Biochemist: The target is a DUF4325 domain-containing protein from Rhodobacterales: MTIDIAAQFSRHPSGRVEADGPDNGERFRNELLAPVLLKALDRGENQKVVVDIDGCRSFGSSFLEEAFGGLSRLPSFPFAEALEILSIRSAKPHLQIYRDAILEYLADAKTQTA

The starting antibody Fv, numbered sequentially along each chain, is: VH: QVQLVQSGAEVKKPGSSVKVSCKASGGIFSRFIISWVRQAPGQGLEWMGWIVVNYGVDNYAQKFQGRVIITADESSNTAYMELNSLKSEDTAVYYCAKISYYSTYDGYSYTVFVLTIWGQGTMVTVSS VL: DIVLTQTPLSLPVSLGDQASISCRSSQSLLYGGGNNYLHWYLQKPGQSPKLLIYKASSRASGVPDRFSGSGSGTDFTLKISRVEAEDLGVYFCSQSLEVLTFTFGAGTKLELK

A model of the two together, with the target as the first chain:
């Protein structure tokens, strides 16, 4: 399963919540990322979820933290299991810093849930 | 204003199938998560499943797995629920509802999901 | 599996009475940010359910202030300070602690004596 952020959400993701703008991290997490991960984990399927960031120019740090780190703040969300199937696709060199930030937010969130 | 309008009442025989439609107006349908909930006569509410419209990802309550199919058609702004192998126990009013959320913000978002906009309901009667 | 138990199942009232409805959860519904993932819906006769209270005590848009929710963890209460004719129907508590999963209590019918 692949989530193309630029095609399915926004080319300019930014902000944490609705007060920061419409293409915020809370909305991406709640409306797309979390439901897709729940489906991929359903029924014992070991289906991978790839988030493709190559269509976006840049990301806000608060967007990335809320969208990805914020999975751990959803109650009863299977965060540890979701980490086993989630990967971030980044082919463009200028987007590598954002992929690294996502991975760091996921790692920080995993440590806090442990 | 988001509104959900459902198809009319249906009478079905045991072993058959029913497909209920839920047409949305207002809002951006592709962004919706549409849930289905049923209510047997004189009984409570029972969640059945949902669909993320723009991705086509569906999920079901364990009780209905294998018998229910939830779909969406973006071109007509319509979600569908199909229930197969009908039994008399499936006699109920079937509702579609939009999933929404509220947040508590404390430097981070803490999200609460709720069902805010409901269709008018579709009575499905299963009898011989 | 989270089980919600509502009491009473039927609550006869006169118009103007105070009404009180209880919901008990088999598990604590308190989670991050001090939030209780317990909600109340009202289904008026012949209508679909409508959200009344979310997060135990927050009124949904357009809900009169005669409705108040309270409680935390496993025990929750909905109060109506003065019952009006438009308040009659079935009240359901609901939990959303299980993400994108919805569980409902059996309902409490508020009806005239």
């Amino acid at each position: 399963m692949t989530i193309d952020i630029a095609a399915q959400f926004s080319r300019h993701p930014s902000g944490r919540v609705e007060a920061d703008g419409p293409d915020n991290g809370e909305r991406f997490r709640n409306e797309l990322l979390a439901p897709v991960l729940l489906k991929a984990l359903d029924r014992g399927e070991n289906q991978k979820v790839v988030v493709d960031i190559d269509g976006c120019r840049s990301f806000g740090s608060s967007f990335l933290e809320e969208a990805f780190g914020g999975l751990s703040r959803l109650p009863s969300f299977p965060f540890a299991e979701a980490l086993e199937i989630l990967s971030i696709r980044s082919a463009k060199p200028h987007l590598q810093i954002y992929r690294d930030a996502i991975l760091e937010y996921l790692a920080d969130a995993k440590t806090q849930t442990a | 204003q988001v509104q959900l309008v459902q198809s009319g009442a249906e009478v079905k025989k045991p072993g058959s199938s029913v497909k209920v439609s839920c047409k949305a107006s207002g809002g951006i349908f592709s962004r919706f998560i549409i849930s289905w909930v049923r209510q047997a006569p004189g009984q409570g509410l029972e969640w059945m499943g949902w669909i993320v419209v723009n991705y086509g990802v569906d999920n079901y309550a364990q009780k209905f797995q294998g018998r229910v199919i939830i779909t969406a058609d973006e071109s007509s702004n319509t979600a569908y629920m199909e229930l197969n192998s009908l039994k008399s126990e499936d006699t109920a009013v079937y509702y579609c509802a939009k999933i929404s959320y509220y947040s508590t913000y404390d430097g981070y978002s803490y999200t609460v999901f709720v069902l805010t906009i409901w269709g008018q309901g579709t009575m499905v009667t299963v009898s011989s | 599996d989270i089980v919600l138990t509502q009491t009473p199942l039927s609550l006869p009232v006169s118009l103007g009475d105070q009404a009180s409805i209880s919901c008990r959860s088999s598990q604590s519904l308190l989670y991050g940010g001090g939030n209780n993932y317990l909600h109340w819906y009202l289904q008026k006769p012949g209508q679909s359910p409508k959200l009344l209270i979310y997060k135990a005590s927050s009124r949904a848009s357009g809900v009169p202030d005669r409705f108040s929710g309270s409680g935390s963890g496993t025990d929750f209460t909905l109060k109506i300070s003065r019952v009006e004719a438009e308040d009659l129907g079935v009240y359901f508590c609901s939990q959303s602690l299980e993400v994108l999963t919805f569980t409902f209590g059996a309902g409490t019918k508020l009806e005239l004596k």

Structural biologist: Every structure and outcome here is computed by a prediction model, not measured in an assay.

Biochemist: Should heavy D58->E/S109->G be considered a gain-of-binding candidate?

Structural biologist: No, predicted binding is neutral, so we keep the starting design. In CDR-H2, E58 preserves the salt bridge to target K39. In CDR-H3, G109 gives up serine's hydrogen bonds to target E26 and E66, and the loop loses contacts with target R16 and V17. The contacts don't explain why this costs so little.

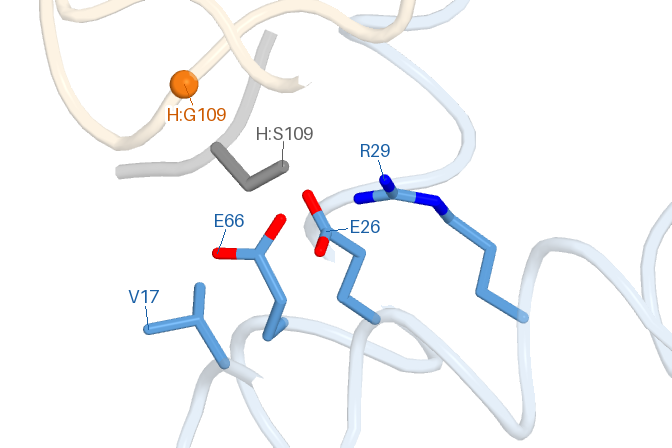
Heavy S109->G near target E26, R29 and E66, with the old side chain gray, the new one orange and target residues blue. Only one of the repeated predictions is pictured each time, with dashes for its possible hydrogen bonds; the text goes by what most predictions agree on, which may be fewer bonds.

Biochemist: Would heavy Y101->D/Y105->R/Y108->R bind more weakly than the working design, or more strongly?

Structural biologist: Much more weakly, the model predicts, and the pose shifts. These CDR-H3 tyrosines lie against the target: Y101 on E26, N30 and E31, Y105 on R16 and V17, and Y108 on R16, E65 and R73. Heavy R105 loses touch, while heavy D101 and R108 approach like charges, target E26 and R16. Lost packing and repulsion probably outweigh R108's new salt bridge to target E65.

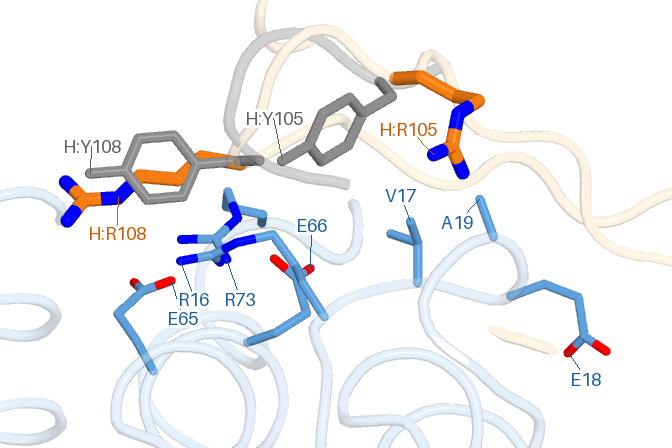
Heavy Y105->R/Y108->R near target R16, V17, E65 and R73.

Biochemist: True or false: heavy I33->K and the working design bind about equally?

Structural biologist: False; predicted binding is far worse. This CDR-H1 isoleucine only grazes target N30, E31 and P35. Lysine makes no salt bridge with E31, and heavy Y101 loses its hydrogen bond and packing there. I infer that a charge at position 33 disturbs its neighbours.

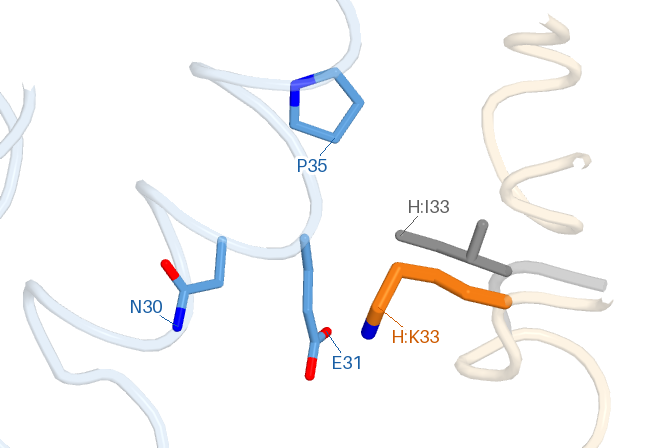
Heavy I33->K near target N30, E31 and P35.

Biochemist: Would heavy T111->S/F113->I bind less well?

Structural biologist: Yes, far less well in the prediction. In the working design, both CDR-H3 residues rest against target N30, and T111 hydrogen-bonds to target R29 and N30. The candidate cannot be placed reliably, so I can neither describe its contacts nor separate the substitutions.

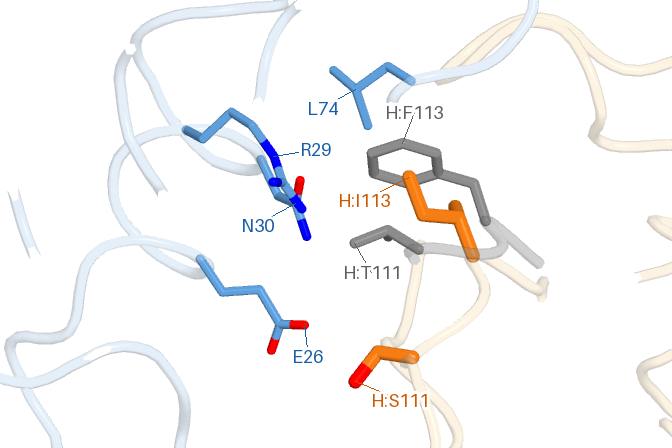
Heavy T111->S/F113->I laid onto the working design's pose, near target E26, R29, N30 and L74.

Biochemist: What's the likely effect of heavy V57->I?

Structural biologist: No real change in predicted binding, so valine stays. Both side chains lie against target K39 from CDR-H2, and the extra carbon apparently finds nothing useful to fill.

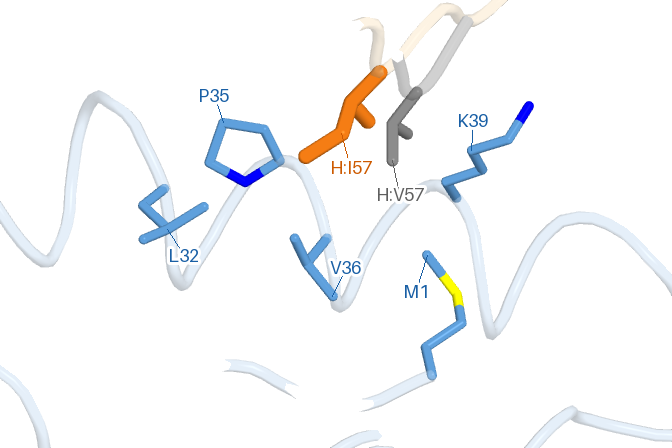
Heavy V57->I near target P35, V36 and K39.

Biochemist: Does the antibody bind better with heavy Y105->Q?

Structural biologist: No, it is predicted to bind worse. Glutamine keeps none of tyrosine's packing on target R16 and V17, and heavy Y108 also comes away from target R16 and E65. A broad ring suits arginine's flat end and valine's methyl groups, and may steady this stretch of the loop.

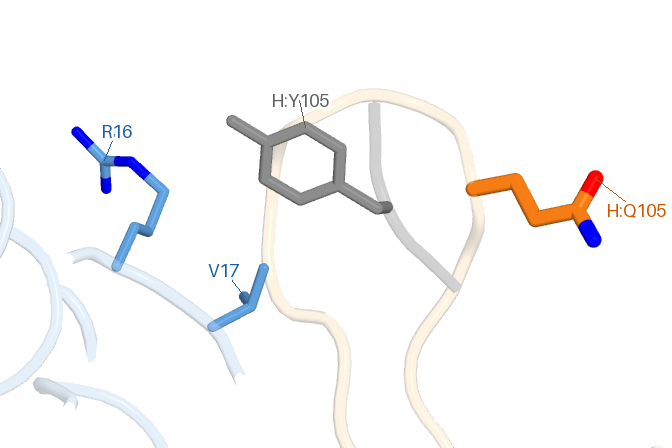
Heavy Y105->Q near target R16 and V17.

Biochemist: Does heavy Y108->D/light Y31->L count as a gain of binding?

Structural biologist: No, it loses binding in the model. Heavy D108 abandons the tyrosine's contacts with target R16, E65 and R73. In CDR-L1, leucine still touches target P75, but loses the packing on target L74 and has no hydroxyl to bond with the target S72 backbone. Either change could be responsible.

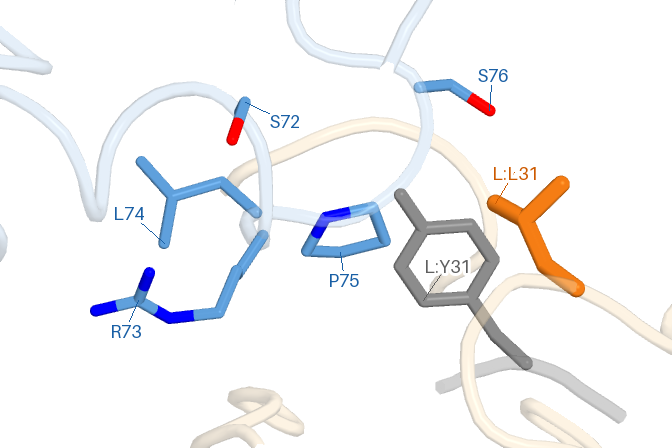
Light Y31->L near target S72, R73, L74, P75 and S76.

Biochemist: Would light S96->N/L97->A/L100->I be weaker or stronger?

Structural biologist: Weaker, by prediction. In CDR-L3, N96 merely brushes target P75, where serine had no lasting contact. Light A97 keeps the backbone hydrogen bond to target S76 but no longer covers P75. Light I100 retains target P35 but loses target L38. Thinner hydrophobic packing is a plausible cause, though no substitution is isolated.

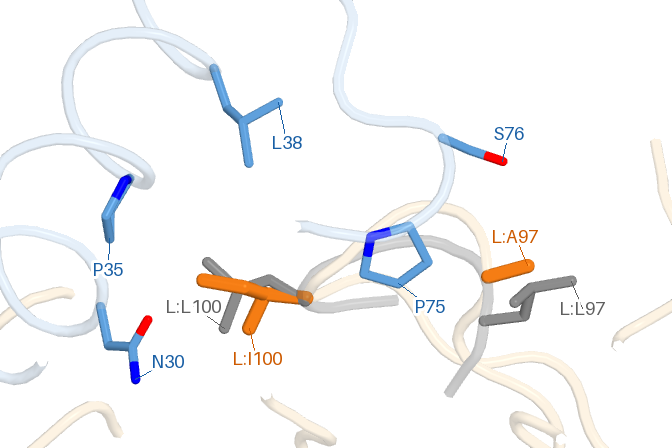
Light L97->A/L100->I near target P35, L38, P75 and S76.

Biochemist: Suppose I claim that heavy T111->H leaves binding about equal. True or false?

Structural biologist: False; it is expected to bind far worse. Histidine hydrogen-bonds to target E26, R29 and E66, but forfeits threonine's contacts with target N30. Heavy G107 and Y108 also lose target R16. The ring is probably too bulky here, making its bonds at the expense of the loop's fit.

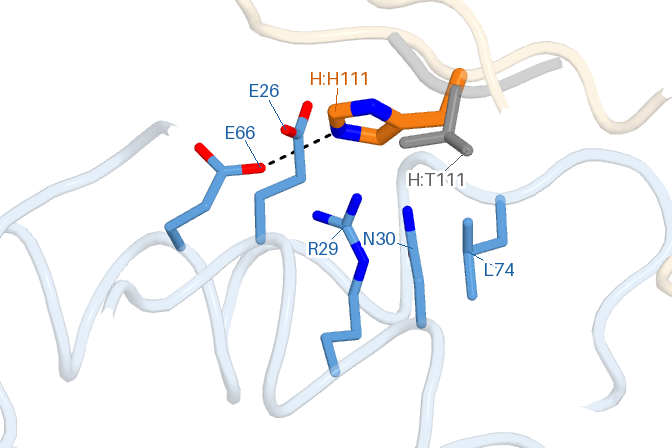
Heavy T111->H near target E26, R29, N30, E66 and L74.

Biochemist: Would heavy Y55->F bind less well than the working design?

Structural biologist: No, it is predicted to bind better, and becomes the working design. This CDR-H2 ring loses its hydrogen bond and packing with target T2, keeps target Q8, L32 and V36, and picks up target I3. Without the hydroxyl, it may settle better on this largely hydrophobic patch, at least with its present neighbours.

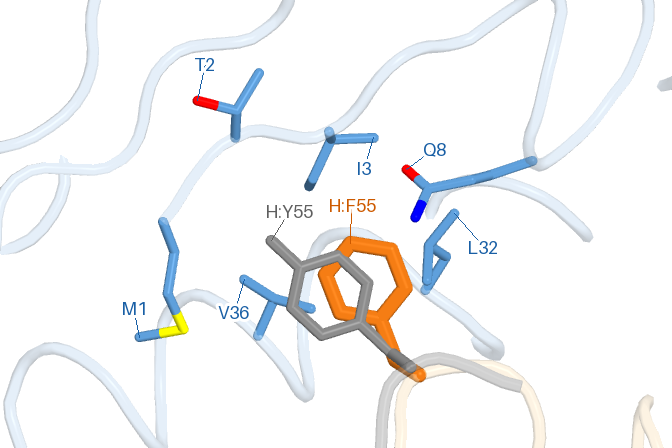
Heavy Y55->F near target T2, I3, Q8, L32 and V36.

Biochemist: What is heavy G107->K likely to do?

Structural biologist: Little to predicted binding, so glycine stays. In the working design it only grazes target R16, and lysine finds no stable partner. The side chain presumably points into solvent.

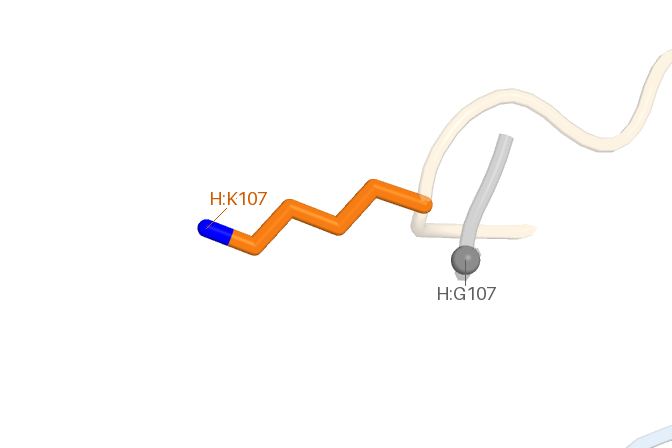
Heavy G107->K, with no target residue close enough to be drawn.

Biochemist: Is binding better with heavy D58->Y?

Structural biologist: No, the prediction is about the same, and we keep aspartate. Tyrosine replaces the salt bridge and backbone hydrogen bond to target K39 with packing against that lysine. With glutamate also tolerated earlier, the position seems permissive and the salt bridge dispensable.

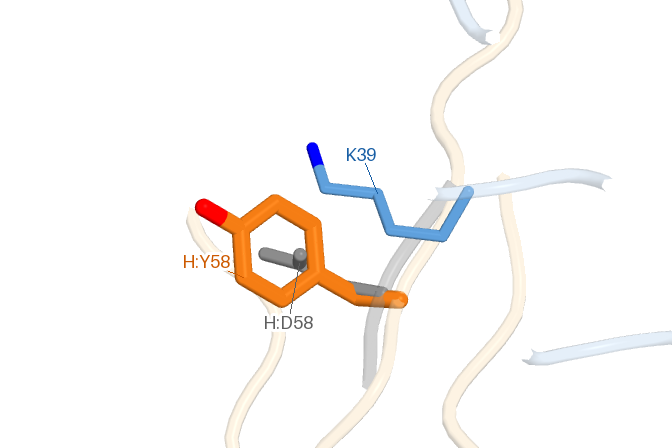
Heavy D58->Y beside target K39.

Biochemist: Should heavy S103->T/T111->S be considered a gain-of-binding candidate?

Structural biologist: Yes, it gains predicted binding and is the new working design. Heavy T103 keeps serine's hydrogen bond to target E26 and adds packing there. Heavy S111 keeps the bonds to target R29 and N30 and adds E26, while heavy S109 gains a bond to R29. Small hydroxyl groups seem to suit this polar cluster, though neither substitution earns separate credit. The result also casts suspicion on heavy F113->I in the earlier pairing with serine.

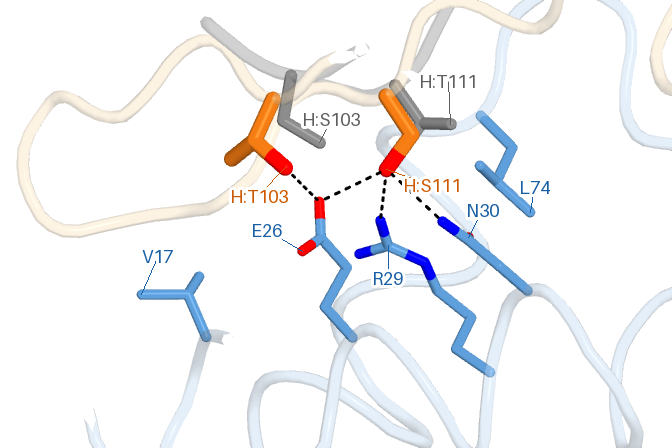
Heavy S103->T/T111->S near target E26, R29 and N30.

Biochemist: Would heavy I33->M/N54->K/F55->Y bind more weakly or more strongly?

Structural biologist: More strongly, according to the model, so all three carry forward. Heavy M33 lies against target E31, as isoleucine does in the preceding design. Heavy K54 gives up asparagine's hydrogen bond to the target Q8 backbone and sits near the like charge of target R27. The restored tyrosine now bonds to that backbone and packs on target Q8, E31 and L32, leaving I3 and V36. Its hydroxyl's value may therefore depend on its neighbours, but the contacts don't single out a cause.

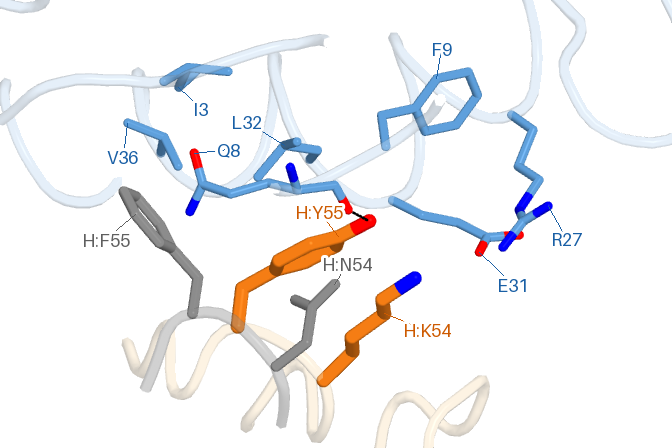
Heavy N54->K/F55->Y near target Q8, R27, E31 and L32.

Biochemist: True or false: heavy T103->I/G107->D binds about as well as the working design?

Structural biologist: False; modelled binding is worse. Isoleucine packs on target V17 and E26 but cannot keep threonine's hydrogen bond to E26. Heavy D107 loses the backbone bond that glycine makes to target R16 in the working design, and heavy Y105 and Y108 lose R16 too. Either the missing hydroxyl or a disturbed loop could account for it.

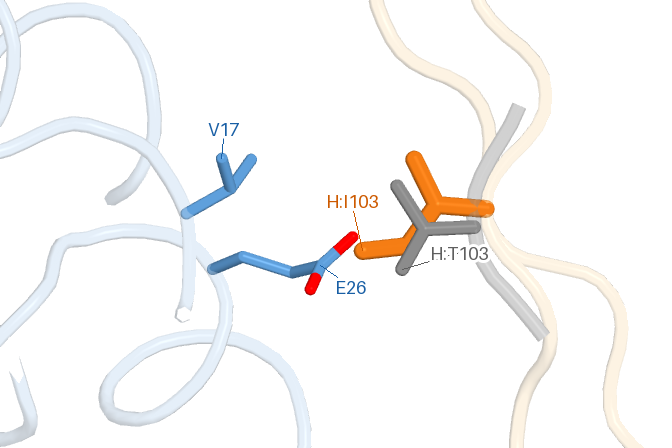
Heavy T103->I near target V17 and E26.

Biochemist: Would light Y37->S bind less well?

Structural biologist: No, about as well by prediction, and tyrosine stays. Serine loses the CDR-L1 ring's contact with target P75, and light Y31 loses its bond to target S72. However, light V99 gains P75 and light L100 gains target P35, which may compensate.

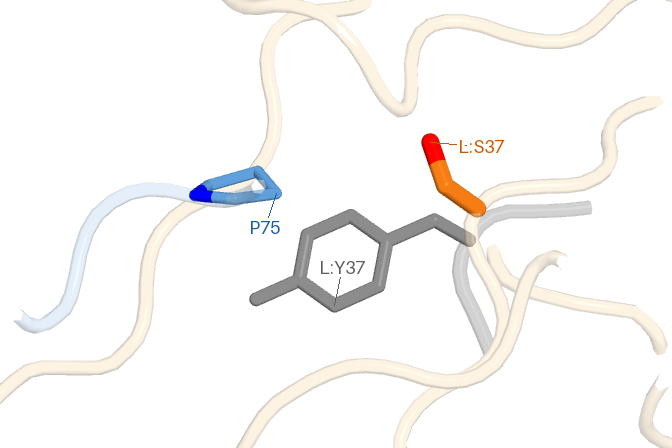
Light Y37->S near target P75.

Biochemist: Which design is best overall?

Structural biologist: The one carrying heavy I33->M/N54->K/S103->T/T111->S, with tyrosine back at heavy 55. It has a confidently modelled interface and is predicted to bind far better than the start.

Its sequence is: VH: QVQLVQSGAEVKKPGSSVKVSCKASGGIFSRFMISWVRQAPGQGLEWMGWIVVKYGVDNYAQKFQGRVIITADESSNTAYMELNSLKSEDTAVYYCAKISYYTTYDGYSYSVFVLTIWGQGTMVTVSS VL: DIVLTQTPLSLPVSLGDQASISCRSSQSLLYGGGNNYLHWYLQKPGQSPKLLIYKASSRASGVPDRFSGSGSGTDFTLKISRVEAEDLGVYFCSQSLEVLTFTFGAGTKLELK

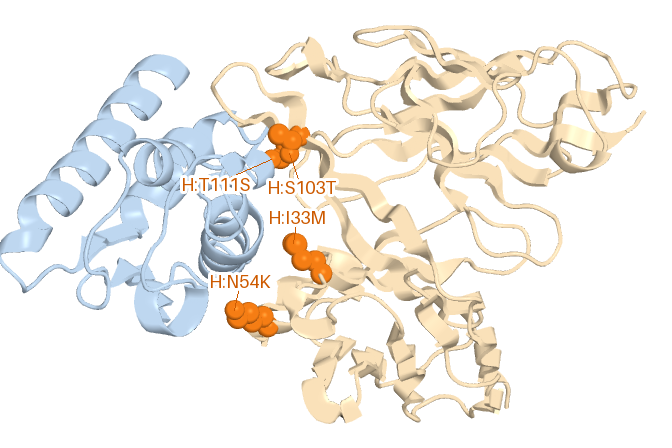
The whole final complex, with the target pale blue, the antibody pale orange and side chains that differ from the start as orange spheres.

Biochemist: What does this target want from a binder?

Structural biologist: The predictions favor a CDR-H3 with small hydroxyl side chains at heavy 103 and 111, bonding to target E26, R29 and N30. Around them they favor aromatic rings: heavy Y101 and F113 by target N30, and heavy Y105 and Y108 by target R16. Of those rings, only Y105 is tested alone.

They also favor an uncharged residue at heavy 33 and a ring at heavy 55 against target Q8 and L32, with or without a hydroxyl depending on its neighbours. Light Y31 and L97 cover target P75 and light L100 covers target L38, though their support comes from combined substitutions. Heavy 57 and 58 and light 37 tolerate the changes tried.

The predictions argue against bulk at heavy 111, lysine at heavy 33, and swapping the CDR-H3 tyrosines for charged or flexible polar residues. A new hydrogen bond or salt bridge seems a poor trade when it unsettles the surrounding packing.